The site addressed here, on a DUF7668 domain-containing protein from Gammaproteobacteria, posed a problem of mixed chemistry. Aromatic side chains on a helical surface lay among acidic residues and near a lysine-rich N-terminus, so a binder had to cover nonpolar surface while accommodating charges of both signs.

Target sequence: MKKPTIESSQEELIAFVRDWIDLCASGEAEYAFSFLDEPLDNSRSKWSLEDFEMVRFDHFGDNQLPVITSPLTVTGVLRNDIFEYDNGSGWGVEYDLPLNGVVSDFTLLFDFLKHGEDLRVILDDCHVM

Starting antibody Fv: VH: QVQLVQSGAEVKKPGASVKVSCKASGYTFTIKIMHWVRQAPGQRLEWMGWIIIDDGGTKYSQKFQGRVTITRDTSASTAYMELSSLRSEDTAVYYCAGDDEKLGHLNLLAYWGQGTLVTVSS VL: DIQMTQSPSTLSASVGDRVTITCRASQSIGNYLAWYQQKPGKAPKLLIYDASKLQSGVPSRFSGSGSGTEFTLTISSLQPDDFATYYCQQEYTPIPTFGQGTKVEIK

Predicted starting complex, target first:
Amino acid sequence: MKKPTIESSQEELIAFVRDWIDLCASGEAEYAFSFLDEPLDNSRSKWSLEDFEMVRFDHFGDNQLPVITSPLTVTGVLRNDIFEYDNGSGWGVEYDLPLNGVVSDFTLLFDFLKHGEDLRVILDDCHVM
Amino acid sequence: QVQLVQSGAEVKKPGASVKVSCKASGYTFTIKIMHWVRQAPGQRLEWMGWIIIDDGGTKYSQKFQGRVTITRDTSASTAYMELSSLRSEDTAVYYCAGDDEKLGHLNLLAYWGQGTLVTVSS
Amino acid sequence: DIQMTQSPSTLSASVGDRVTITCRASQSIGNYLAWYQQKPGKAPKLLIYDASKLQSGVPSRFSGSGSGTEFTLTISSLQPDDFATYYCQQEYTPIPTFGQGTKVEIK
Repeated sequence: MKKPTIESSQEELIAFVRDWIDLCASGEAEYAFSFLDEPLDNSRSKWSLEDFEMVRFDHFGDNQLPVITSPLTVTGVLRNDIFEYDNGSGWGVEYDLPLNGVVSDFTLLFDFLKHGEDLRVILDDCHVM
Repeated sequence: QVQLVQSGAEVKKPGASVKVSCKASGYTFTIKIMHWVRQAPGQRLEWMGWIIIDDGGTKYSQKFQGRVTITRDTSASTAYMELSSLRSEDTAVYYCAGDDEKLGHLNLLAYWGQGTLVTVSS
Repeated sequence: DIQMTQSPSTLSASVGDRVTITCRASQSIGNYLAWYQQKPGKAPKLLIYDASKLQSGVPSRFSGSGSGTEFTLTISSLQPDDFATYYCQQEYTPIPTFGQGTKVEIK
């Protein structure tokens, strides 16, 4: 897996999110998080692995951390969408997060934002759709 | 440009440990993952492990699991590799190598240290 | 782990020859392949990434091709500076693996 660049296609951006989730599902979450950049907004910090775990733990409320399932192996329809920001700053990718072997209503939002000649990869949100 | 400068050659006895340092220098430390790779005389390159600079998370080759420890000191821009229970077959040149953030490949070894010869002799 | 196999192990060539080195992966790695050059007593130097992209400062006589499981490094006209050992490396998985190397020697 490689980090997207400003030359990456929209299909490559969606594929990056899919492969990022697959790394998390395969026990390589620390490696996956090493691709993420600091948000451009000074009021926010980059998500930690602990933050990512806690938001899932809090949402399901049964004192068990739901297991991330690879989008490559889960059955059912995984929703994903890509949109370009109107101000030309970059792209957003929404991607359903499979949990405990099934498609869930938990969705990741990744931002791919232009910064000089580089593309910054930001995990923006993780929420119920 | 990023430059990786390693500690000097070492001679060790069997059963000892060695700790090799690798200091990154340049204007900005942009390496996200530091790798360690060794090469015995006349042999192939052999990956030993890596460390994520930001959080200290490590991954080791199964061959070295239990004998290798990779650490870093971010305030000194330095990574370390320690190999314990040394044997004569551990005689090799040990390299640190790092990615280039601009290329976006964490396992692409864009920058290499000069190498550190470790000789294990009885 | 993904096994990387290079051929030939050793190659004798003259200055001006076209040299071709092959690398095979034990499973598909897409285009996630790098090539390195190593001269005696020196660290490896990155030549090619993404199977075919030249690293900055690498002469244009070097080229790479392939995808999936089969990859080729080509030197279009061998120069004296090119006598070295060449390694392929997959970067598809979080655990990188190297080929055994191909030594290019003067004939």

Residues are numbered sequentially along each chain, rather than by an antibody convention. Each trial was compared with its parent, the best design up to that point. All structures and outcomes were computational predictions, assessed at the interface, and none was measured.

## Trial 1: heavy Ile52Val/light Pro94Arg

The pair heavy Ile52Val/light Pro94Arg, in CDR-H2 and CDR-L3, was predicted to bind worse and was discarded. In the parent, the isoleucine lay against target Glu30 and Ser34, and the proline against target Leu23, Glu28 and Tyr31. Either mutation could have disturbed this packing, but the variant could not be placed reliably on the target.

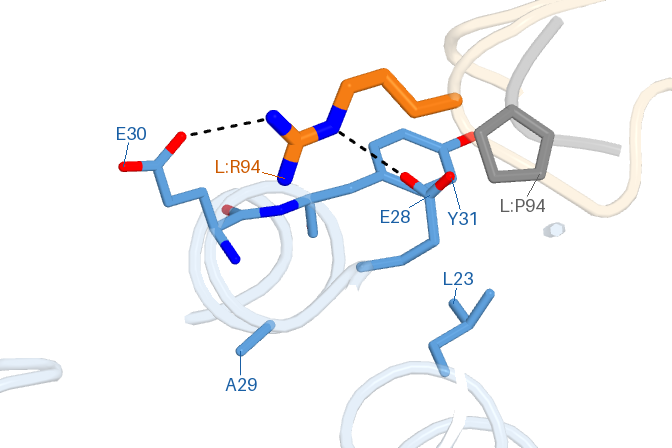
Light Pro94Arg near target Leu23, Glu28 and Tyr31, with the old side chain gray, the new one orange and target residues blue. These views use one predicted model apiece and draw its polar contacts as dashes; the text counts only contacts that most of the models share.

## Trial 2: heavy His105Asn/Leu106Ser

In CDR-H3, heavy His105Asn/Leu106Ser ranked lower, and the parent was retained. The histidine had rested against target Lys2, while the leucine covered target Tyr31, Ser34 and Phe35. Smaller polar side chains probably gave up useful packing, although no trustworthy binding geometry emerged to show this.

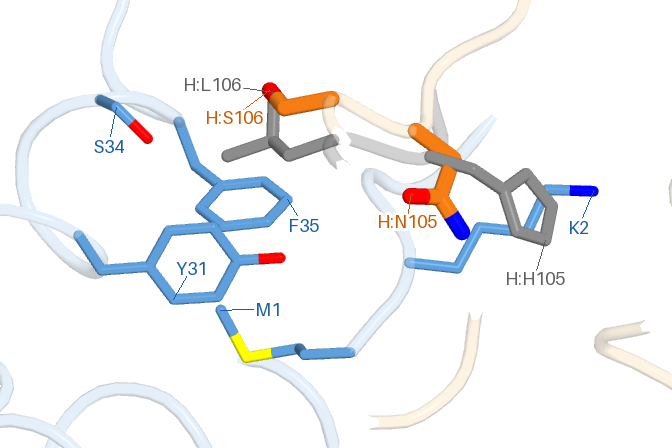
Heavy His105Asn/Leu106Ser with target Lys2, Tyr31, Ser34 and Phe35.

## Trial 3: heavy Asn107Leu

With heavy Asn107Leu in CDR-H3, predicted affinity was higher, and the variant became the parent. Both side chains contacted target Tyr31, but leucine presumably suited the aromatic ring better than an amide, which is costly to remove from water. Elsewhere, heavy Glu101 gained a salt bridge to target Lys3, and light Pro94 lost contact with target Leu23.

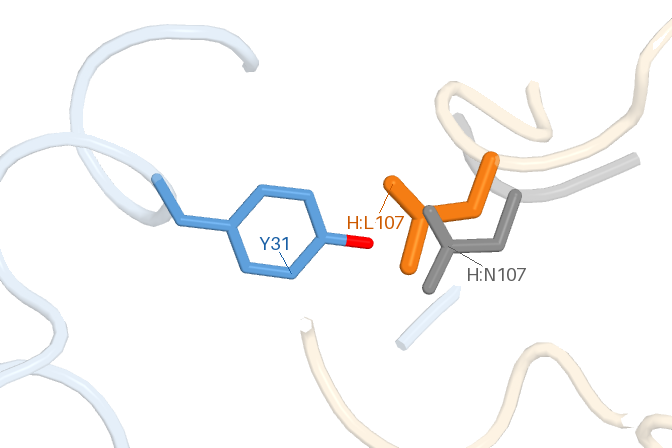
Heavy Asn107Leu beside target Tyr31.

## Trial 4: light Asp50Tyr

The CDR-L2 mutation light Asp50Tyr was far inferior by the score and was rejected. The aspartate had formed a salt bridge with target Lys2, which neutral tyrosine cannot reproduce. That loss was a likely cause, though the new complex was too uncertain to interpret.

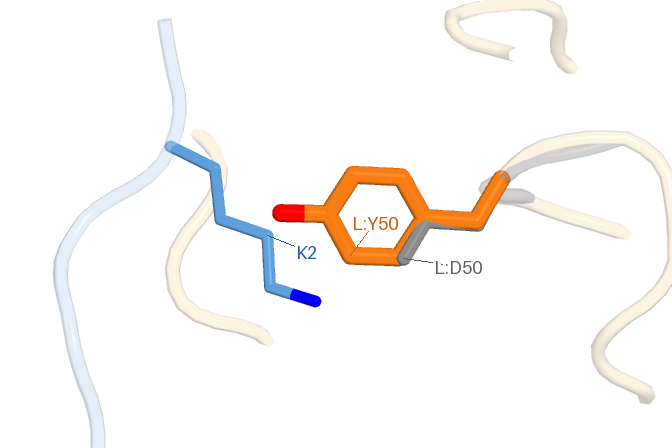
Light Asp50Tyr near target Lys2, superimposed on the parent's pose.

## Trial 5: light Tyr32Phe

For light Tyr32Phe in CDR-L1, the predicted effect was negative, so tyrosine stayed. It had lain against target Met1. Because phenylalanine lacks only the hydroxyl, the result suggested that a polar tip was useful here, but the variant's contacts could not be established.

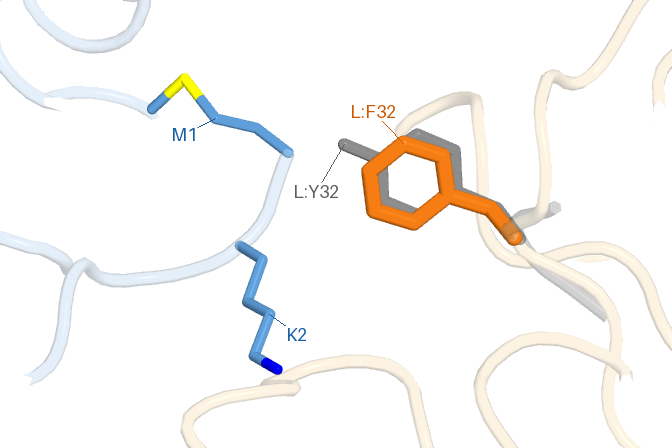
Light Tyr32Phe with target Met1 and Lys2.

## Trial 6: light Pro94Trp

Light Pro94Trp was predicted to bind far worse and was dropped. Proline had fitted against target Glu28 and Tyr31. Tryptophan adds bulk and releases proline's backbone constraint, and without a dependable model of the complex, either change remained a plausible cause.

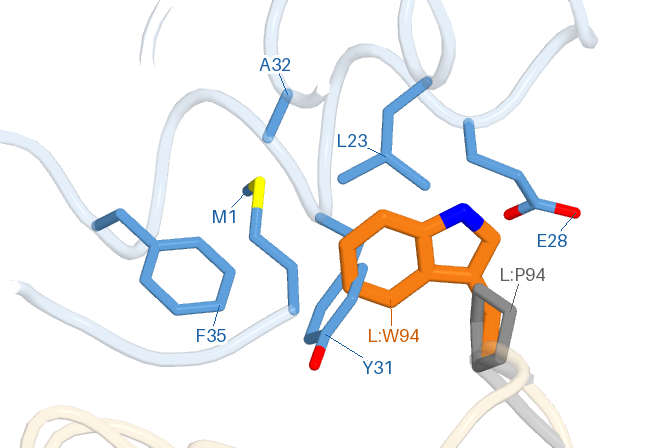
Light Pro94Trp overlaid on the parent's pose, near target Leu23, Glu28, Tyr31 and Phe35.

## Trial 7: light Asp50Pro

Light Asp50Pro ranked far lower, leaving the parent in place. Its binding mode was uncertain, and proline may have distorted the loop. However, two very different replacements had now both removed the charge that paired with target Lys2, making the lost salt bridge the simplest shared explanation.

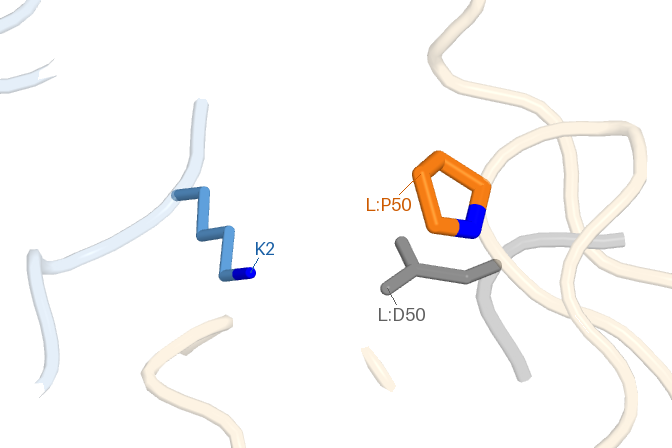
Light Asp50Pro beside target Lys2.

## Trial 8: light Pro94Arg

With light Pro94Arg alone, predicted affinity was far lower, and proline was kept. Arginine could in principle have paired with target Glu28, but no reliable arrangement was found. Together with the tryptophan result, this suggested that the surface at target Glu28 and Tyr31 preferred a compact, rigid partner.

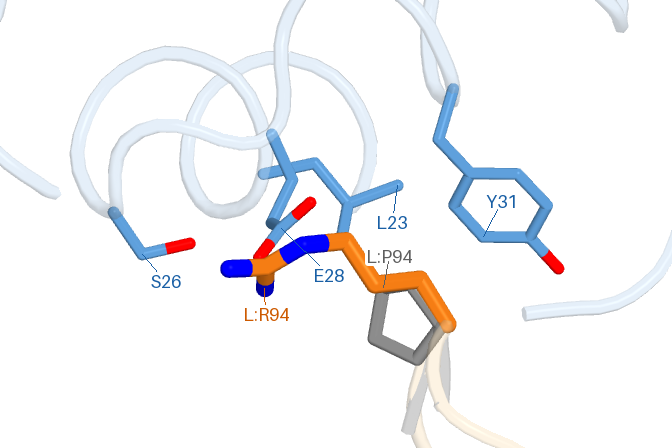
Light Pro94Arg placed on the parent's pose, with target Leu23, Ser26, Glu28 and Tyr31.

## Trial 9: heavy Asp54Asn/light Tyr32Thr

Heavy Asp54Asn/light Tyr32Thr, in CDR-H2 and CDR-L1, was inferior by the score and was set aside. In the parent, the aspartate formed a salt bridge with target Lys46 and the tyrosine contacted target Met1; neither replacement engaged the target consistently. Heavy Lys32 also lost a hydrogen bond to the backbone of target Leu36, and heavy Glu101 its bridge to target Lys3. Lost charge and shorter reach could each have contributed.

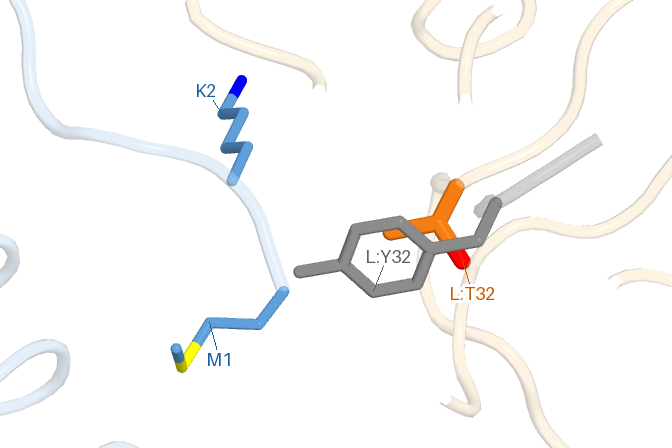
Light Tyr32Thr with target Met1 and Lys2.

## Trial 10: heavy Lys32Arg

The CDR-H1 mutation heavy Lys32Arg was predicted to bind better and was carried forward. Arginine preserved lysine's salt bridge to target Asp37 and its hydrogen bonds to the backbone of target Ser34 and Leu36. It added a bond to the backbone of target Phe35 and settled against target Lys3 despite their like charges. The broad guanidinium group probably served this run of carbonyls better, even though heavy Glu101 lost its bridge to target Lys3.

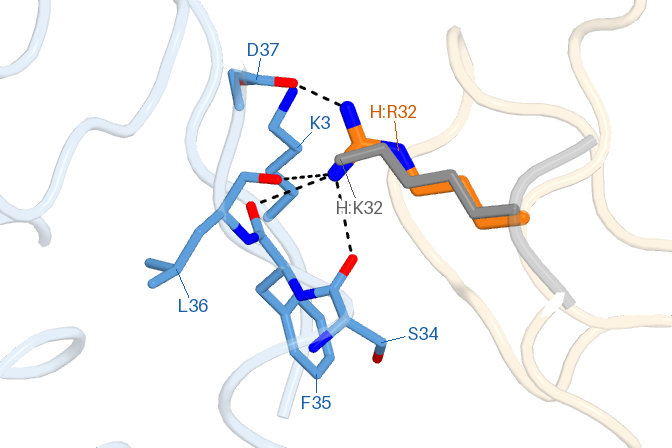
Heavy Lys32Arg with target Lys3 and Ser34 through Asp37.

## Trial 11: heavy Ile33Phe

Heavy Ile33Phe, in CDR-H1, had a strongly negative predicted effect and was not kept. Phenylalanine maintained isoleucine's contact with target Tyr31 and also reached target Ser34, while heavy Glu101 regained its bridge to target Lys3. However, heavy Arg32 lost its bond to the backbone of target Phe35. The ring may have crowded its neighbour, but the contacts did not fully explain so large a penalty.

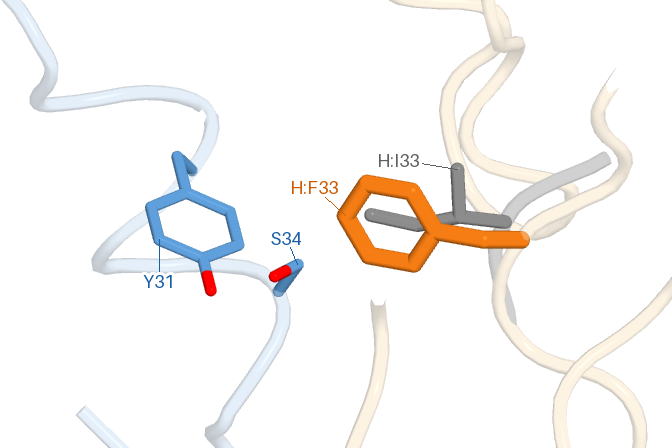
Heavy Ile33Phe beside target Tyr31 and Ser34.

## Trial 12: heavy Arg32Lys/His105Asp

Heavy Arg32Lys/His105Asp ranked far lower and was discarded. Lysine still engaged target Leu36 and Asp37, but lost the bonds to the backbone of target Ser34 and Phe35 and the packing against target Lys3. Aspartate, despite its complementary charge, only grazed target Lys2, where histidine had packed. New contacts from heavy Glu101 to target Lys3 and from light Tyr32 to target Lys2 evidently did not compensate.

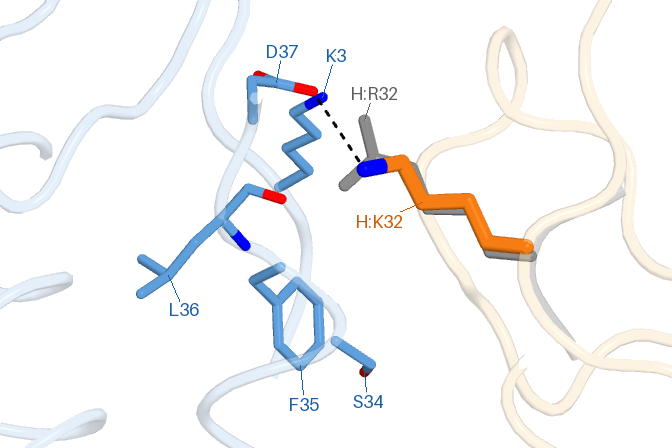
Heavy Arg32Lys with target Lys3 and Ser34 through Asp37.

## Trial 13: heavy Asp54Glu/heavy Gly57Ala/light Tyr32Glu

The combination heavy Asp54Glu/heavy Gly57Ala/light Tyr32Glu was superior by the score and became the parent. In CDR-H2, heavy Glu54 retained the bridge to target Lys46, still near the like-charged target Glu38, while heavy Ala57 rested on target Glu30, which glycine had scarcely reached. Light Glu32 stayed against target Met1 and added a hydrogen bond to its backbone.

Nearby, light Asn31 gained a hydrogen bond to target Lys2, light Asp50 packed against that lysine, and light Glu91 formed a main-chain hydrogen bond with target Met1. Like-charge approaches disappeared between heavy Asp55 and target Glu30, and between light Lys53 and target Lys2. A closer fit around the target's N-terminus plausibly helped, but no single mutation could be credited.

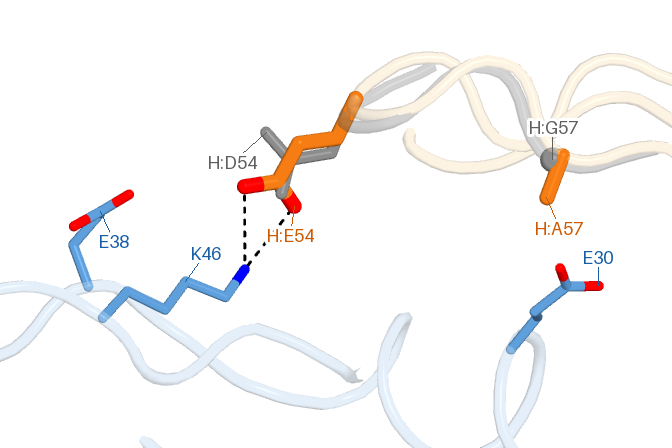
Heavy Asp54Glu/Gly57Ala with target Glu30, Glu38 and Lys46.

## Trial 14: heavy Asp55Thr/light Gly30Ser

For heavy Asp55Thr/light Gly30Ser, in CDR-H2 and CDR-L1, predicted affinity was higher, and both mutations were adopted. Neither original residue had a persistent target contact; the serine made none either, and the threonine only brushed target Glu30. Removing a negative charge near that glutamate may have helped, but the contacts left the gain largely unexplained.

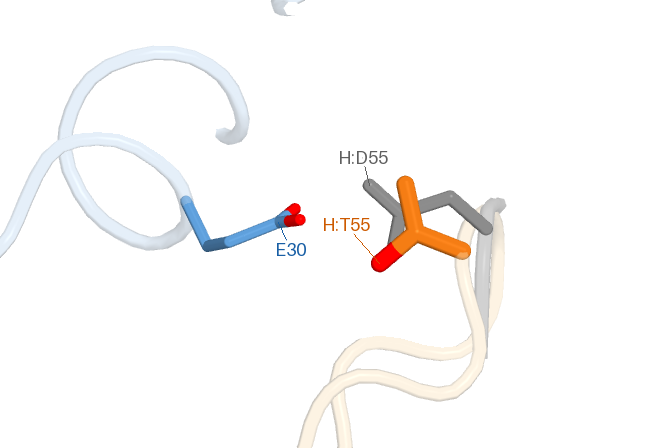
Heavy Asp55Thr near target Glu30.

## Trial 15: heavy Arg32Lys/light Asn31Thr

Heavy Arg32Lys/light Asn31Thr left predicted affinity about unchanged, and the parent stood. In CDR-L1, threonine preserved asparagine's hydrogen bond to target Lys2. The heavy-chain lysine kept its interactions with target Ser34 and Asp37 but lost the bonds to the backbone of target Phe35 and Leu36. Either arginine mattered less in this background or threonine offset its loss.

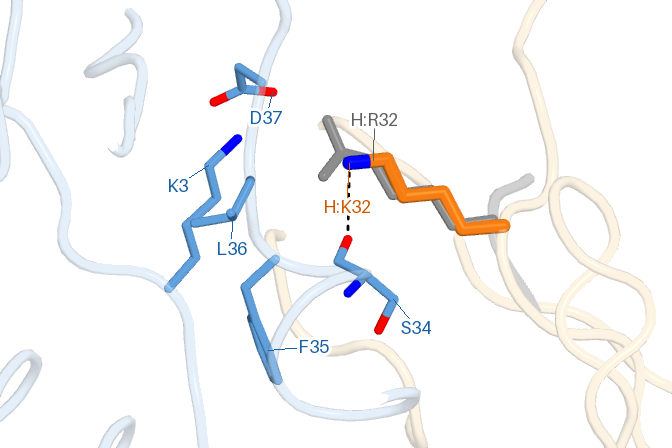
Heavy Arg32Lys beside target Lys3, Ser34, Phe35, Leu36 and Asp37.

## The resulting design and the site's preferences

The best design came from trial 14 and ranked far higher than the start. It carried heavy Lys32Arg/Asp54Glu/Asp55Thr/Gly57Ala/Asn107Leu and light Gly30Ser/Tyr32Glu.

Final sequence: VH: QVQLVQSGAEVKKPGASVKVSCKASGYTFTIRIMHWVRQAPGQRLEWMGWIIIETGATKYSQKFQGRVTITRDTSASTAYMELSSLRSEDTAVYYCAGDDEKLGHLLLLAYWGQGTLVTVSS VL: DIQMTQSPSTLSASVGDRVTITCRASQSISNELAWYQQKPGKAPKLLIYDASKLQSGVPSRFSGSGSGTEFTLTISSLQPDDFATYYCQQEYTPIPTFGQGTKVEIK

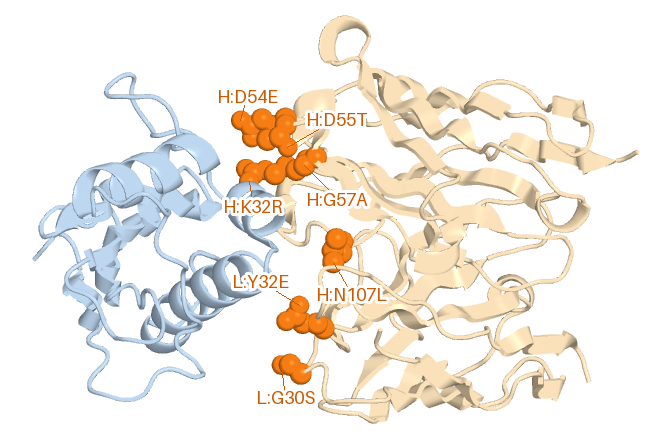
The final complex, with the target pale blue, the binder pale orange and side chains that differ from the start as orange spheres.

The predictions favored a nonpolar core around target Tyr31, built from heavy Ile33, Trp50, Leu106 and Leu107 and light Pro94. Around it they favored complementary charges: light Asp50 for target Lys2, an acid at heavy position 54 for target Lys46, and a base at heavy position 32 for target Asp37 and the adjacent backbone, with arginine preferred when tested alone. At the target's N-terminus, the higher-ranking designs retained heavy His105 and had a long, polar-tipped side chain at light position 32.

The changes to avoid, by these predictions, were removing the acid at light position 50, placing large side chains at light position 94 and introducing phenylalanine at heavy position 33. Smaller polar residues at heavy positions 105 and 106 were also disfavored, although they were tested only in combinations.